Side-chain choices in a minibinder against coiled-coil-helix-coiled-coil-helix domain-containing protein 7

The target was coiled-coil-helix-coiled-coil-helix domain-containing protein 7 from Pancrustacea, or possibly one domain of it.

Target sequence: MPRNQNAEQDNPCLKEQELSFKCLNKNNFDRDKCEIYFANYNNCKEFWNKVKTERRAKGIAPYLPPLEERDGIKAEYMKGKPQQS

Starting minibinder, 91 residues: SKEKKALEEKYVGIGQRIFAVVKAEAIAAGKDLEDPAVQQELAKKTISAYRRVMRAAGVSKAMRKEIVKRMLAYLYLALGANFDEEDFPDN

Predicted starting complex, target first:
Amino acid sequence: MPRNQNAEQDNPCLKEQELSFKCLNKNNFDRDKCEIYFANYNNCKEFWNKVKTERRAKGIAPYLPPLEERDGIKAEYMKGKPQQS
Amino acid sequence: SKEKKALEEKYVGIGQRIFAVVKAEAIAAGKDLEDPAVQQELAKKTISAYRRVMRAAGVSKAMRKEIVKRMLAYLYLALGANFDEEDFPDN
């Protein structure tokens, strides 16, 4: 059964969001018990917002990279962290 | 306590159903769910209706505060926007 493909297209942090929902469901929706998952989700959102801002400044549309480019962009960040200010 | 957890679970479920209705109405109206103003509107409508239900059922103010905190955690993930309780005063 395929995942929601439209959600992945529009949400580069879908996995992190799903993990946070899973933790909430296990813990009666107590956010304090799921802080690490929420932090990971926040970090993911901040990363992709930074990527979109850089692409907008360079005029590279689409500003949110297509699915096939995302793994490469993440890998480049991990190697040299080129998006740090 | 066991009774507190059961009440929290009951009302989180009710809140999720309220949000589903509010969200469906916004989608039918053609609203952009990534628009922060729309996200605030949906959260406000949801929390307002949610509090009304809890007040009518006699849920104490202290308990409503705890239940709303849990619902706000849900809405944060569901809408992708961070919400504070202070953004939604209990009237």

The site was mostly helical. The target's Phe21, Leu24, Phe38 and Tyr41, with Phe29 from a loop, offered a largely nonpolar surface, accompanied by polar residues such as Gln17 and Asn28 and the positively charged Arg31, Lys45 and Lys52. The binder met it mainly through helix 3, with some help from helix 1.

All structures and binding changes came from computational prediction, and none was measured in the lab. Each design was made from, and compared with, the best so far, called the reference.

The L77V change seemed to help predicted binding. In binder helix 3, Leu77 had rested against the target's Ser20, Phe21, Leu24, Phe38 and Tyr41. Valine gave up the packing with Leu24 and Tyr41 but added packing with Gln17, and its backbone hydrogen-bonded to Tyr41 as well as Gln17. Binder Ala73 meanwhile eased off target Arg31. The shorter side chain may have let the helix sit more comfortably. This design became the reference.

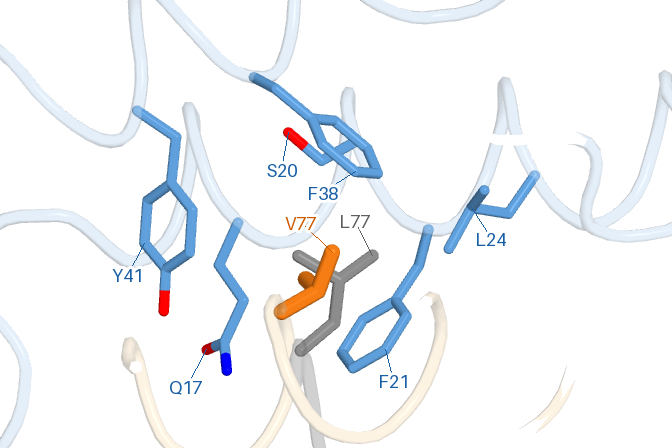
L77V, with the old side chain gray, the new one orange, and target Gln17, Ser20, Phe21, Leu24, Phe38 and Tyr41 blue. The close-ups each come from a single predicted structure, whose polar contacts are dashed; the discussion ignores those that don't recur across predictions.

With N82W in place, the target was predicted to be engaged about as well as by the reference. Asn82, in a binder loop, had hydrogen-bonded to target Arg31, whereas tryptophan lay against that arginine. One contact apparently made up for the other, and asparagine stayed.

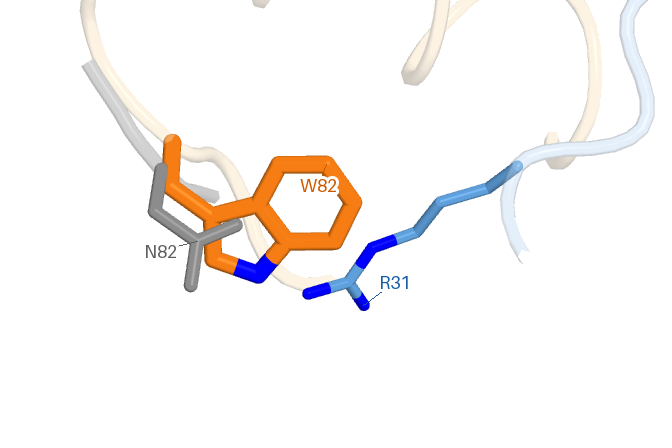
N82W beside target Arg31.

According to the prediction, E34V+R70N+A73V made the binder far worse at holding the target. Binder loop residue Glu34 had formed a salt bridge with target Lys52. In helix 3, Arg70 had hydrogen-bonded to the backbone of target Asn28 and leaned on Phe29, while Ala73 only grazed the site. The variant could not be placed reliably, so no single edit could be blamed.

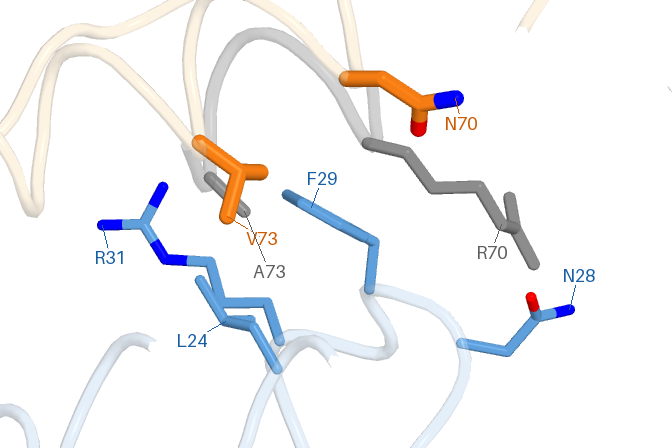
A73V and R70N near target Leu24, Asn28, Phe29 and Arg31.

On this prediction, V77M would have made binding weaker. Methionine still met the target's aromatic residues, but the backbone hydrogen bond to Tyr41 and the packing with Gln17 disappeared. The pattern resembled that of leucine, suggesting that extra length was a burden here even in a flexible, nonpolar side chain.

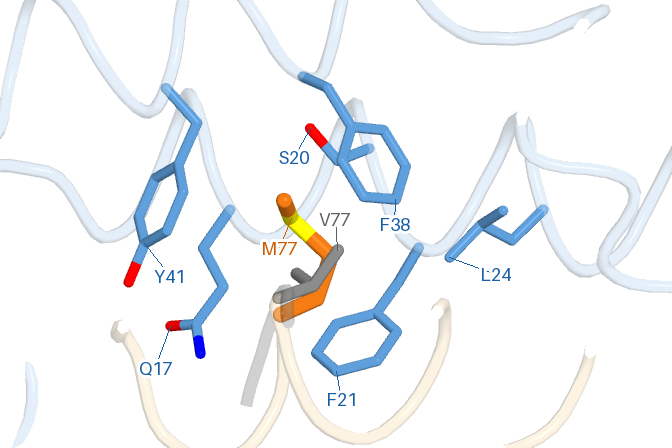
V77M among target Gln17, Ser20, Phe21, Leu24, Phe38 and Tyr41.

For E9Q+E34D+V77L, predicted affinity went down. Position 9 of binder helix 1 brushed target Asn28 either way. The shorter Asp34 lost the salt bridge to target Lys52, and Leu77 resumed its earlier contacts, while binder Tyr76 regained a hydrogen bond to target Asn42. Leucine had already trailed valine on its own, so it probably contributed.

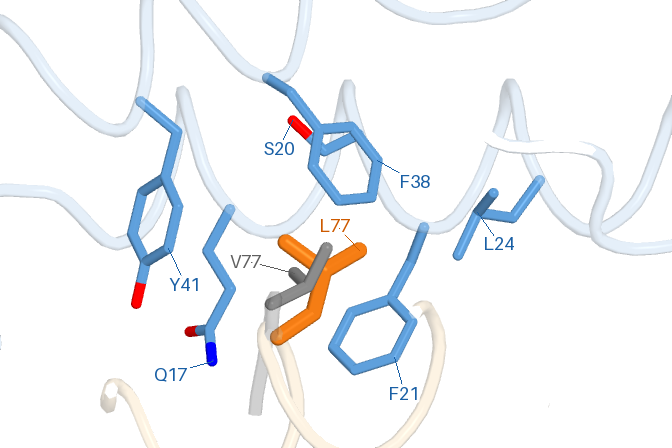
V77L among target Gln17, Ser20, Phe21, Leu24, Phe38 and Tyr41.

The R70Q change seemed to hurt modelled binding. Glutamine stayed against target Phe29 but lost the hydrogen bond to the Asn28 backbone, perhaps for lack of reach. A hydrogen bond gained between binder Tyr76 and target Asn42 evidently did not compensate.

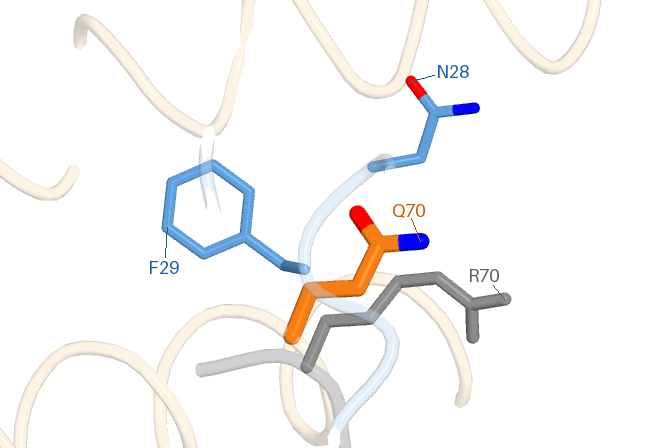
R70Q beside target Asn28 and Phe29.

With R70E in place, the target was engaged less well in the prediction than by the reference. Again the contact with target Phe29 survived and the bond to Asn28 vanished, although binder Ala73 gained packing with target Phe29 and Arg31. A charged carboxylate cannot donate a hydrogen bond to a backbone carbonyl, which plausibly explained the loss.

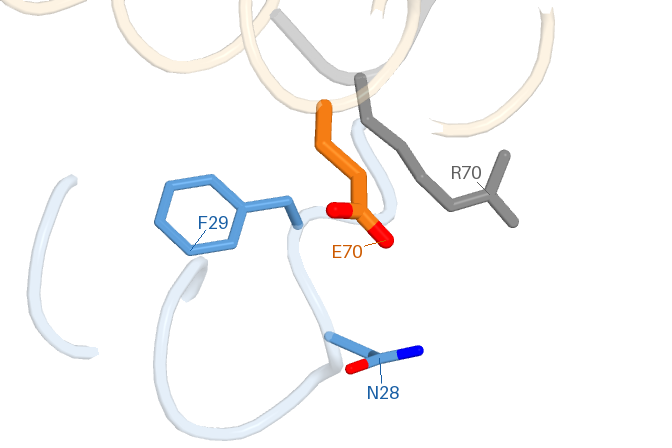
R70E beside target Asn28 and Phe29.

According to the prediction, K5A+E8D+E34R left the binder with a far poorer hold. In helix 1, Lys5 had lightly touched target Asn28 and Glu8 had hydrogen-bonded to it, but neither shorter replacement kept a stable contact. Arg34 lost the salt bridge to target Lys52 and merely skimmed Asp10. Repulsion from that lysine may have added to the damage, though the edits were not separated.

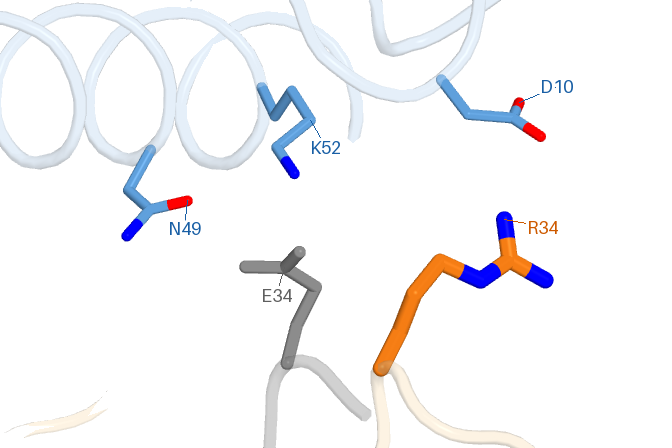
E34R with target Asp10, Asn49 and Lys52.

On this prediction, K5Y+V12I+V77F would have made binding far weaker. Binder Lys5 and Val12 had lain by target Asn28 and Phe29 respectively, and Val77 against Phe21 and Phe38. No dependable arrangement of the new complex emerged. Crowding by Phe77 was a reasonable suspicion, given leucine and methionine, but the other edits also added bulk.

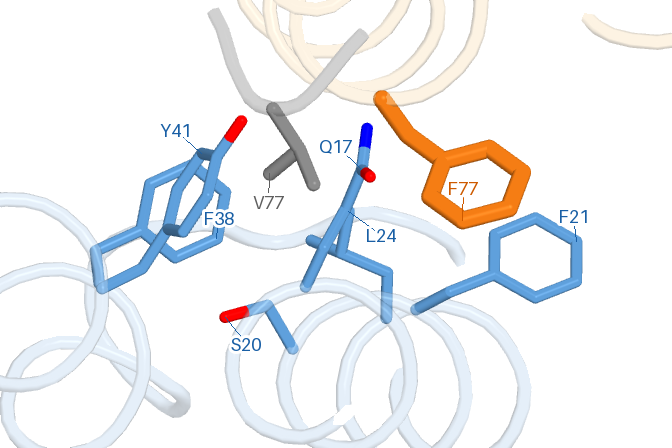
V77F among target Gln17, Ser20, Phe21, Leu24, Phe38 and Tyr41.

For Y76E, predicted affinity went up. Tyr76 of binder helix 3 had packed against target Phe38. Glutamate kept that contact and added a salt bridge to target Arg31, so complementary charge was the likely benefit. Binder Ala73 also settled against Arg31, and binder Asn82 gained a hydrogen bond to target Asn42. This design, carrying L77V+Y76E, became the reference.

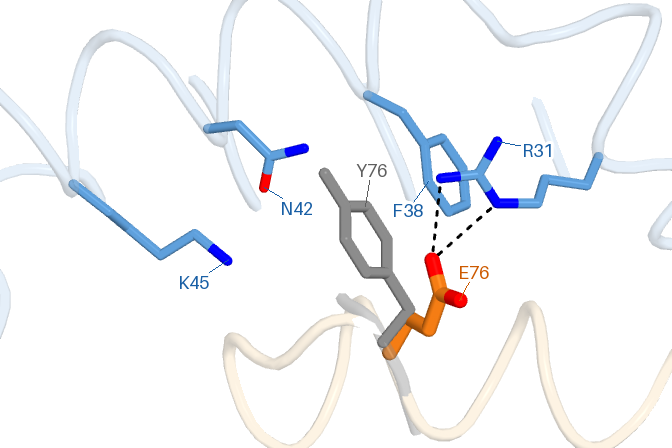
Y76E with target Arg31, Phe38, Asn42 and Lys45.

The A78Q change seemed to hurt computed binding. Ala78 in binder helix 3 had sat against target Phe21, whereas glutamine made only glancing contact with Phe21 and Gln17. The salt bridge from binder Glu34 to target Lys52 was also lost. A longer, polar side chain may have fitted poorly beside the ring and shifted the binder.

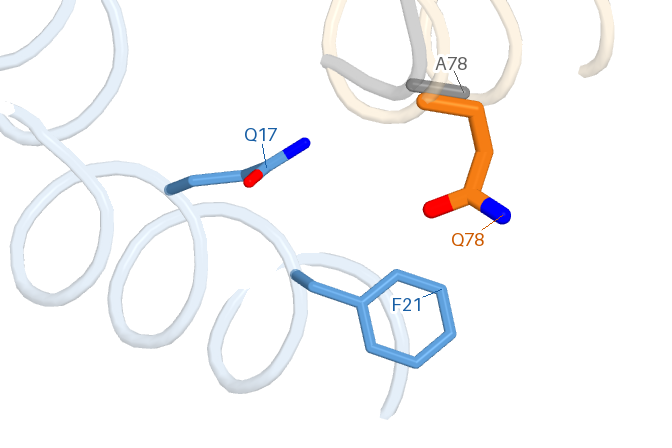
A78Q beside target Gln17 and Phe21.

With V12I+V77L+N82D in place, predicted engagement was far worse than for the reference. Ile12 still met target Phe29, but Leu77 lost the backbone bond to target Tyr41, and Asp82 the bond to target Asn42. The binder's Glu34 salt bridge and the packing of its Ala78 against target Phe21 went too. Leucine probably contributed, but its share could not be isolated.

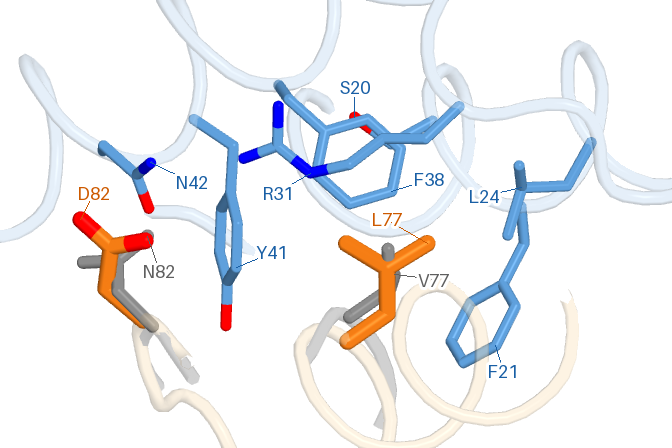
V77L and N82D with target residues including Phe21, Arg31, Phe38, Tyr41 and Asn42.

According to the prediction, V77Y made the binder far worse at holding the target. Valine had nestled among target Gln17, Ser20, Phe21, Phe38 and Tyr41, while the tyrosine variant had no trustworthy placement. Because this edit stood alone, it strengthened the inference that the position had little room for a large side chain.

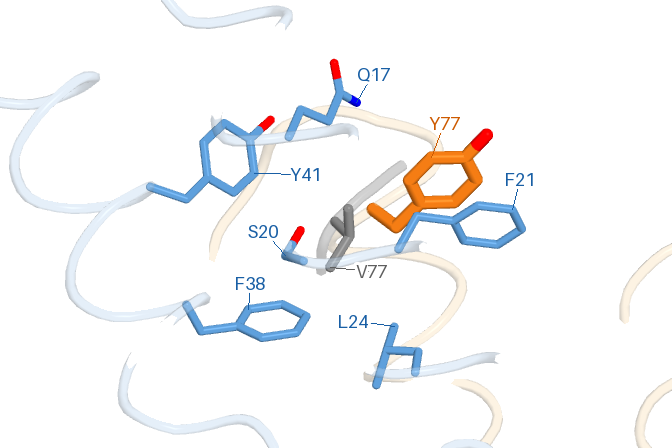
V77Y among target Gln17, Ser20, Phe21, Leu24, Phe38 and Tyr41.

On this prediction, R70K would have left binding much the same. Lysine preserved both the hydrogen bond to the target's Asn28 backbone and the packing with Phe29. Unlike glutamine and glutamate, it is a long, positively charged donor, which appeared to be enough. The reference kept arginine.

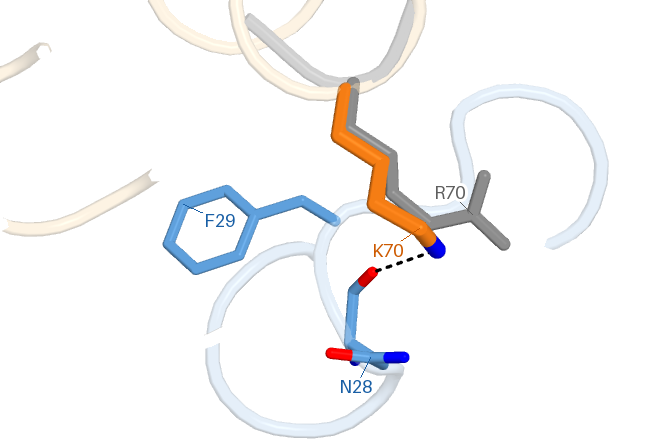
R70K beside target Asn28 and Phe29.

For E9K+A73K+A78M, predicted affinity fell steeply. Binder Glu9 had scarcely reached target Asn28, but Ala73 had fitted against target Leu24 and Arg31, and Ala78 against Phe21. The new complex was too uncertain for its contacts to be read. Both alanine replacements may have crowded the interface, and Lys73 may have repelled Arg31.

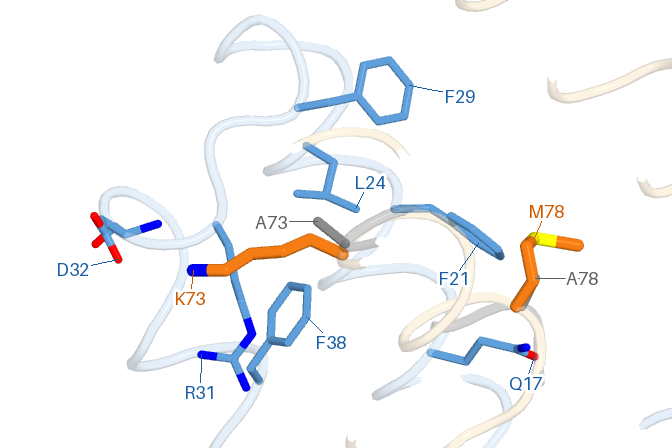
A73K and A78M, laid onto the earlier design's pose, with target residues including Phe21, Leu24 and Arg31.

The E8Q+E9Q+Y50L change seemed to help predicted binding. Gln8 kept the hydrogen bond to target Asn28, Gln9 still only brushed that residue, and position 50 in binder helix 2 had no lasting target contact before or after. The contacts therefore did not explain the gain. Reduced negative charge or altered packing within the binder might have mattered. All three edits passed into the new reference.

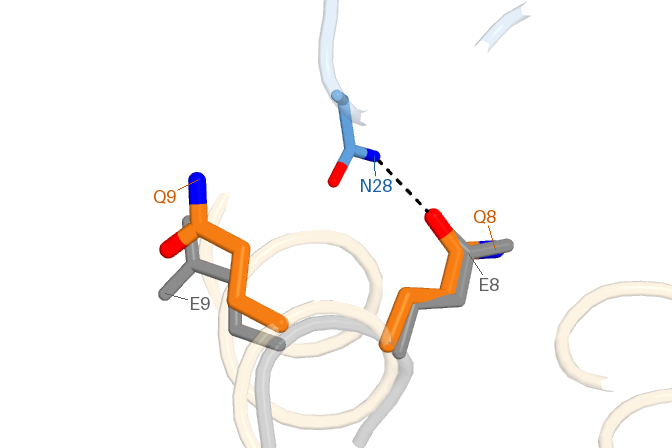
E8Q and E9Q beside target Asn28.

With K5R in place, the target was predicted to be engaged about as well as by the reference. Binder Lys5 by then rested against target Asn28, and arginine did likewise. Similar charge and reach probably made them interchangeable, and lysine stayed.

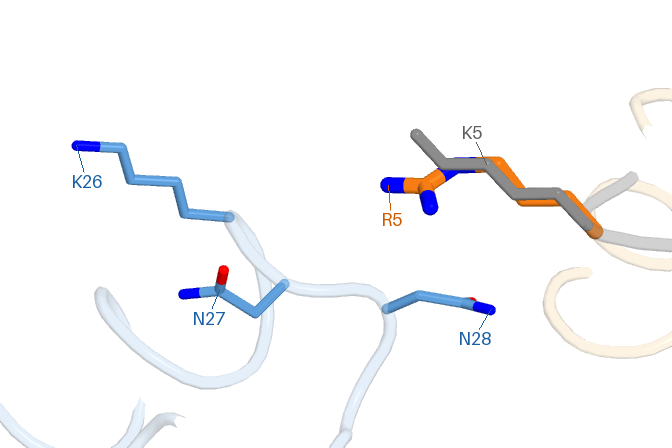
K5R with target Lys26, Asn27 and Asn28.

According to the prediction, R70K on this newer reference made the binder neither better nor worse at holding the target. Lysine again reproduced arginine's contacts with the target's Asn28 backbone and Phe29, and the edit was not carried forward.

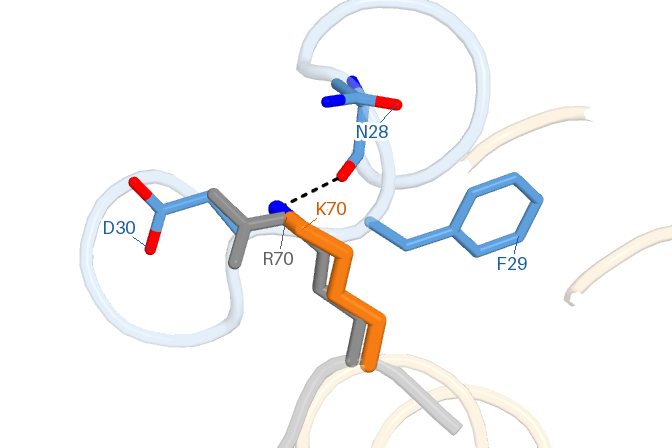
R70K with target Asn28, Phe29 and Asp30.

The best design overall carried E8Q+E9Q+Y50L+Y76E+L77V. It ranked far above the start in predicted binding, and its interface was modelled with confidence.

Final sequence: SKEKKALQQKYVGIGQRIFAVVKAEAIAAGKDLEDPAVQQELAKKTISALRRVMRAAGVSKAMRKEIVKRMLAYLEVALGANFDEEDFPDN

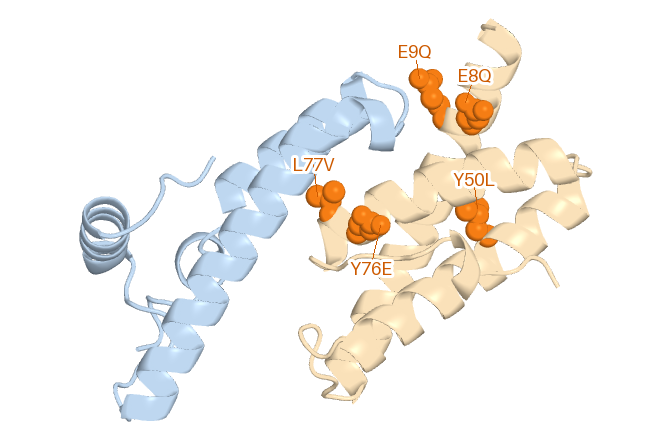
The final complex, with the target pale blue, the binder pale orange and side chains that differ from the start as orange spheres.

The predictions favored a binder whose helix 3 presented small nonpolar side chains to the target's aromatic surface. Valine at binder position 77 outranked leucine, methionine and tyrosine, and alanine at 78 outranked glutamine. Alanine also appeared to suit position 73, although it was only replaced alongside other edits. Around this core, the predictions favored glutamate at 76, paired with target Arg31, and arginine or lysine at 70, reaching the target's Asn28 backbone.

Supporting contacts were less directly tested. Binder Lys5 and Gln8 met target Asn28, Val12 met Phe29, and the loop residues Glu34 and Asn82 paired with target Lys52 and Asn42. Binder Tyr74, against target Phe21 and Phe29, and Gly80, bonded through its backbone to target Lys45, were never varied. Gln8, Gln9 and Leu50 were favored only as a group. The things to avoid in the binder, on these predictions, were bulk at 77, a long polar side chain at 78, a shorter neutral or acidic residue at 70 and, more tentatively, enlarging position 73 or giving up the Glu34 salt bridge.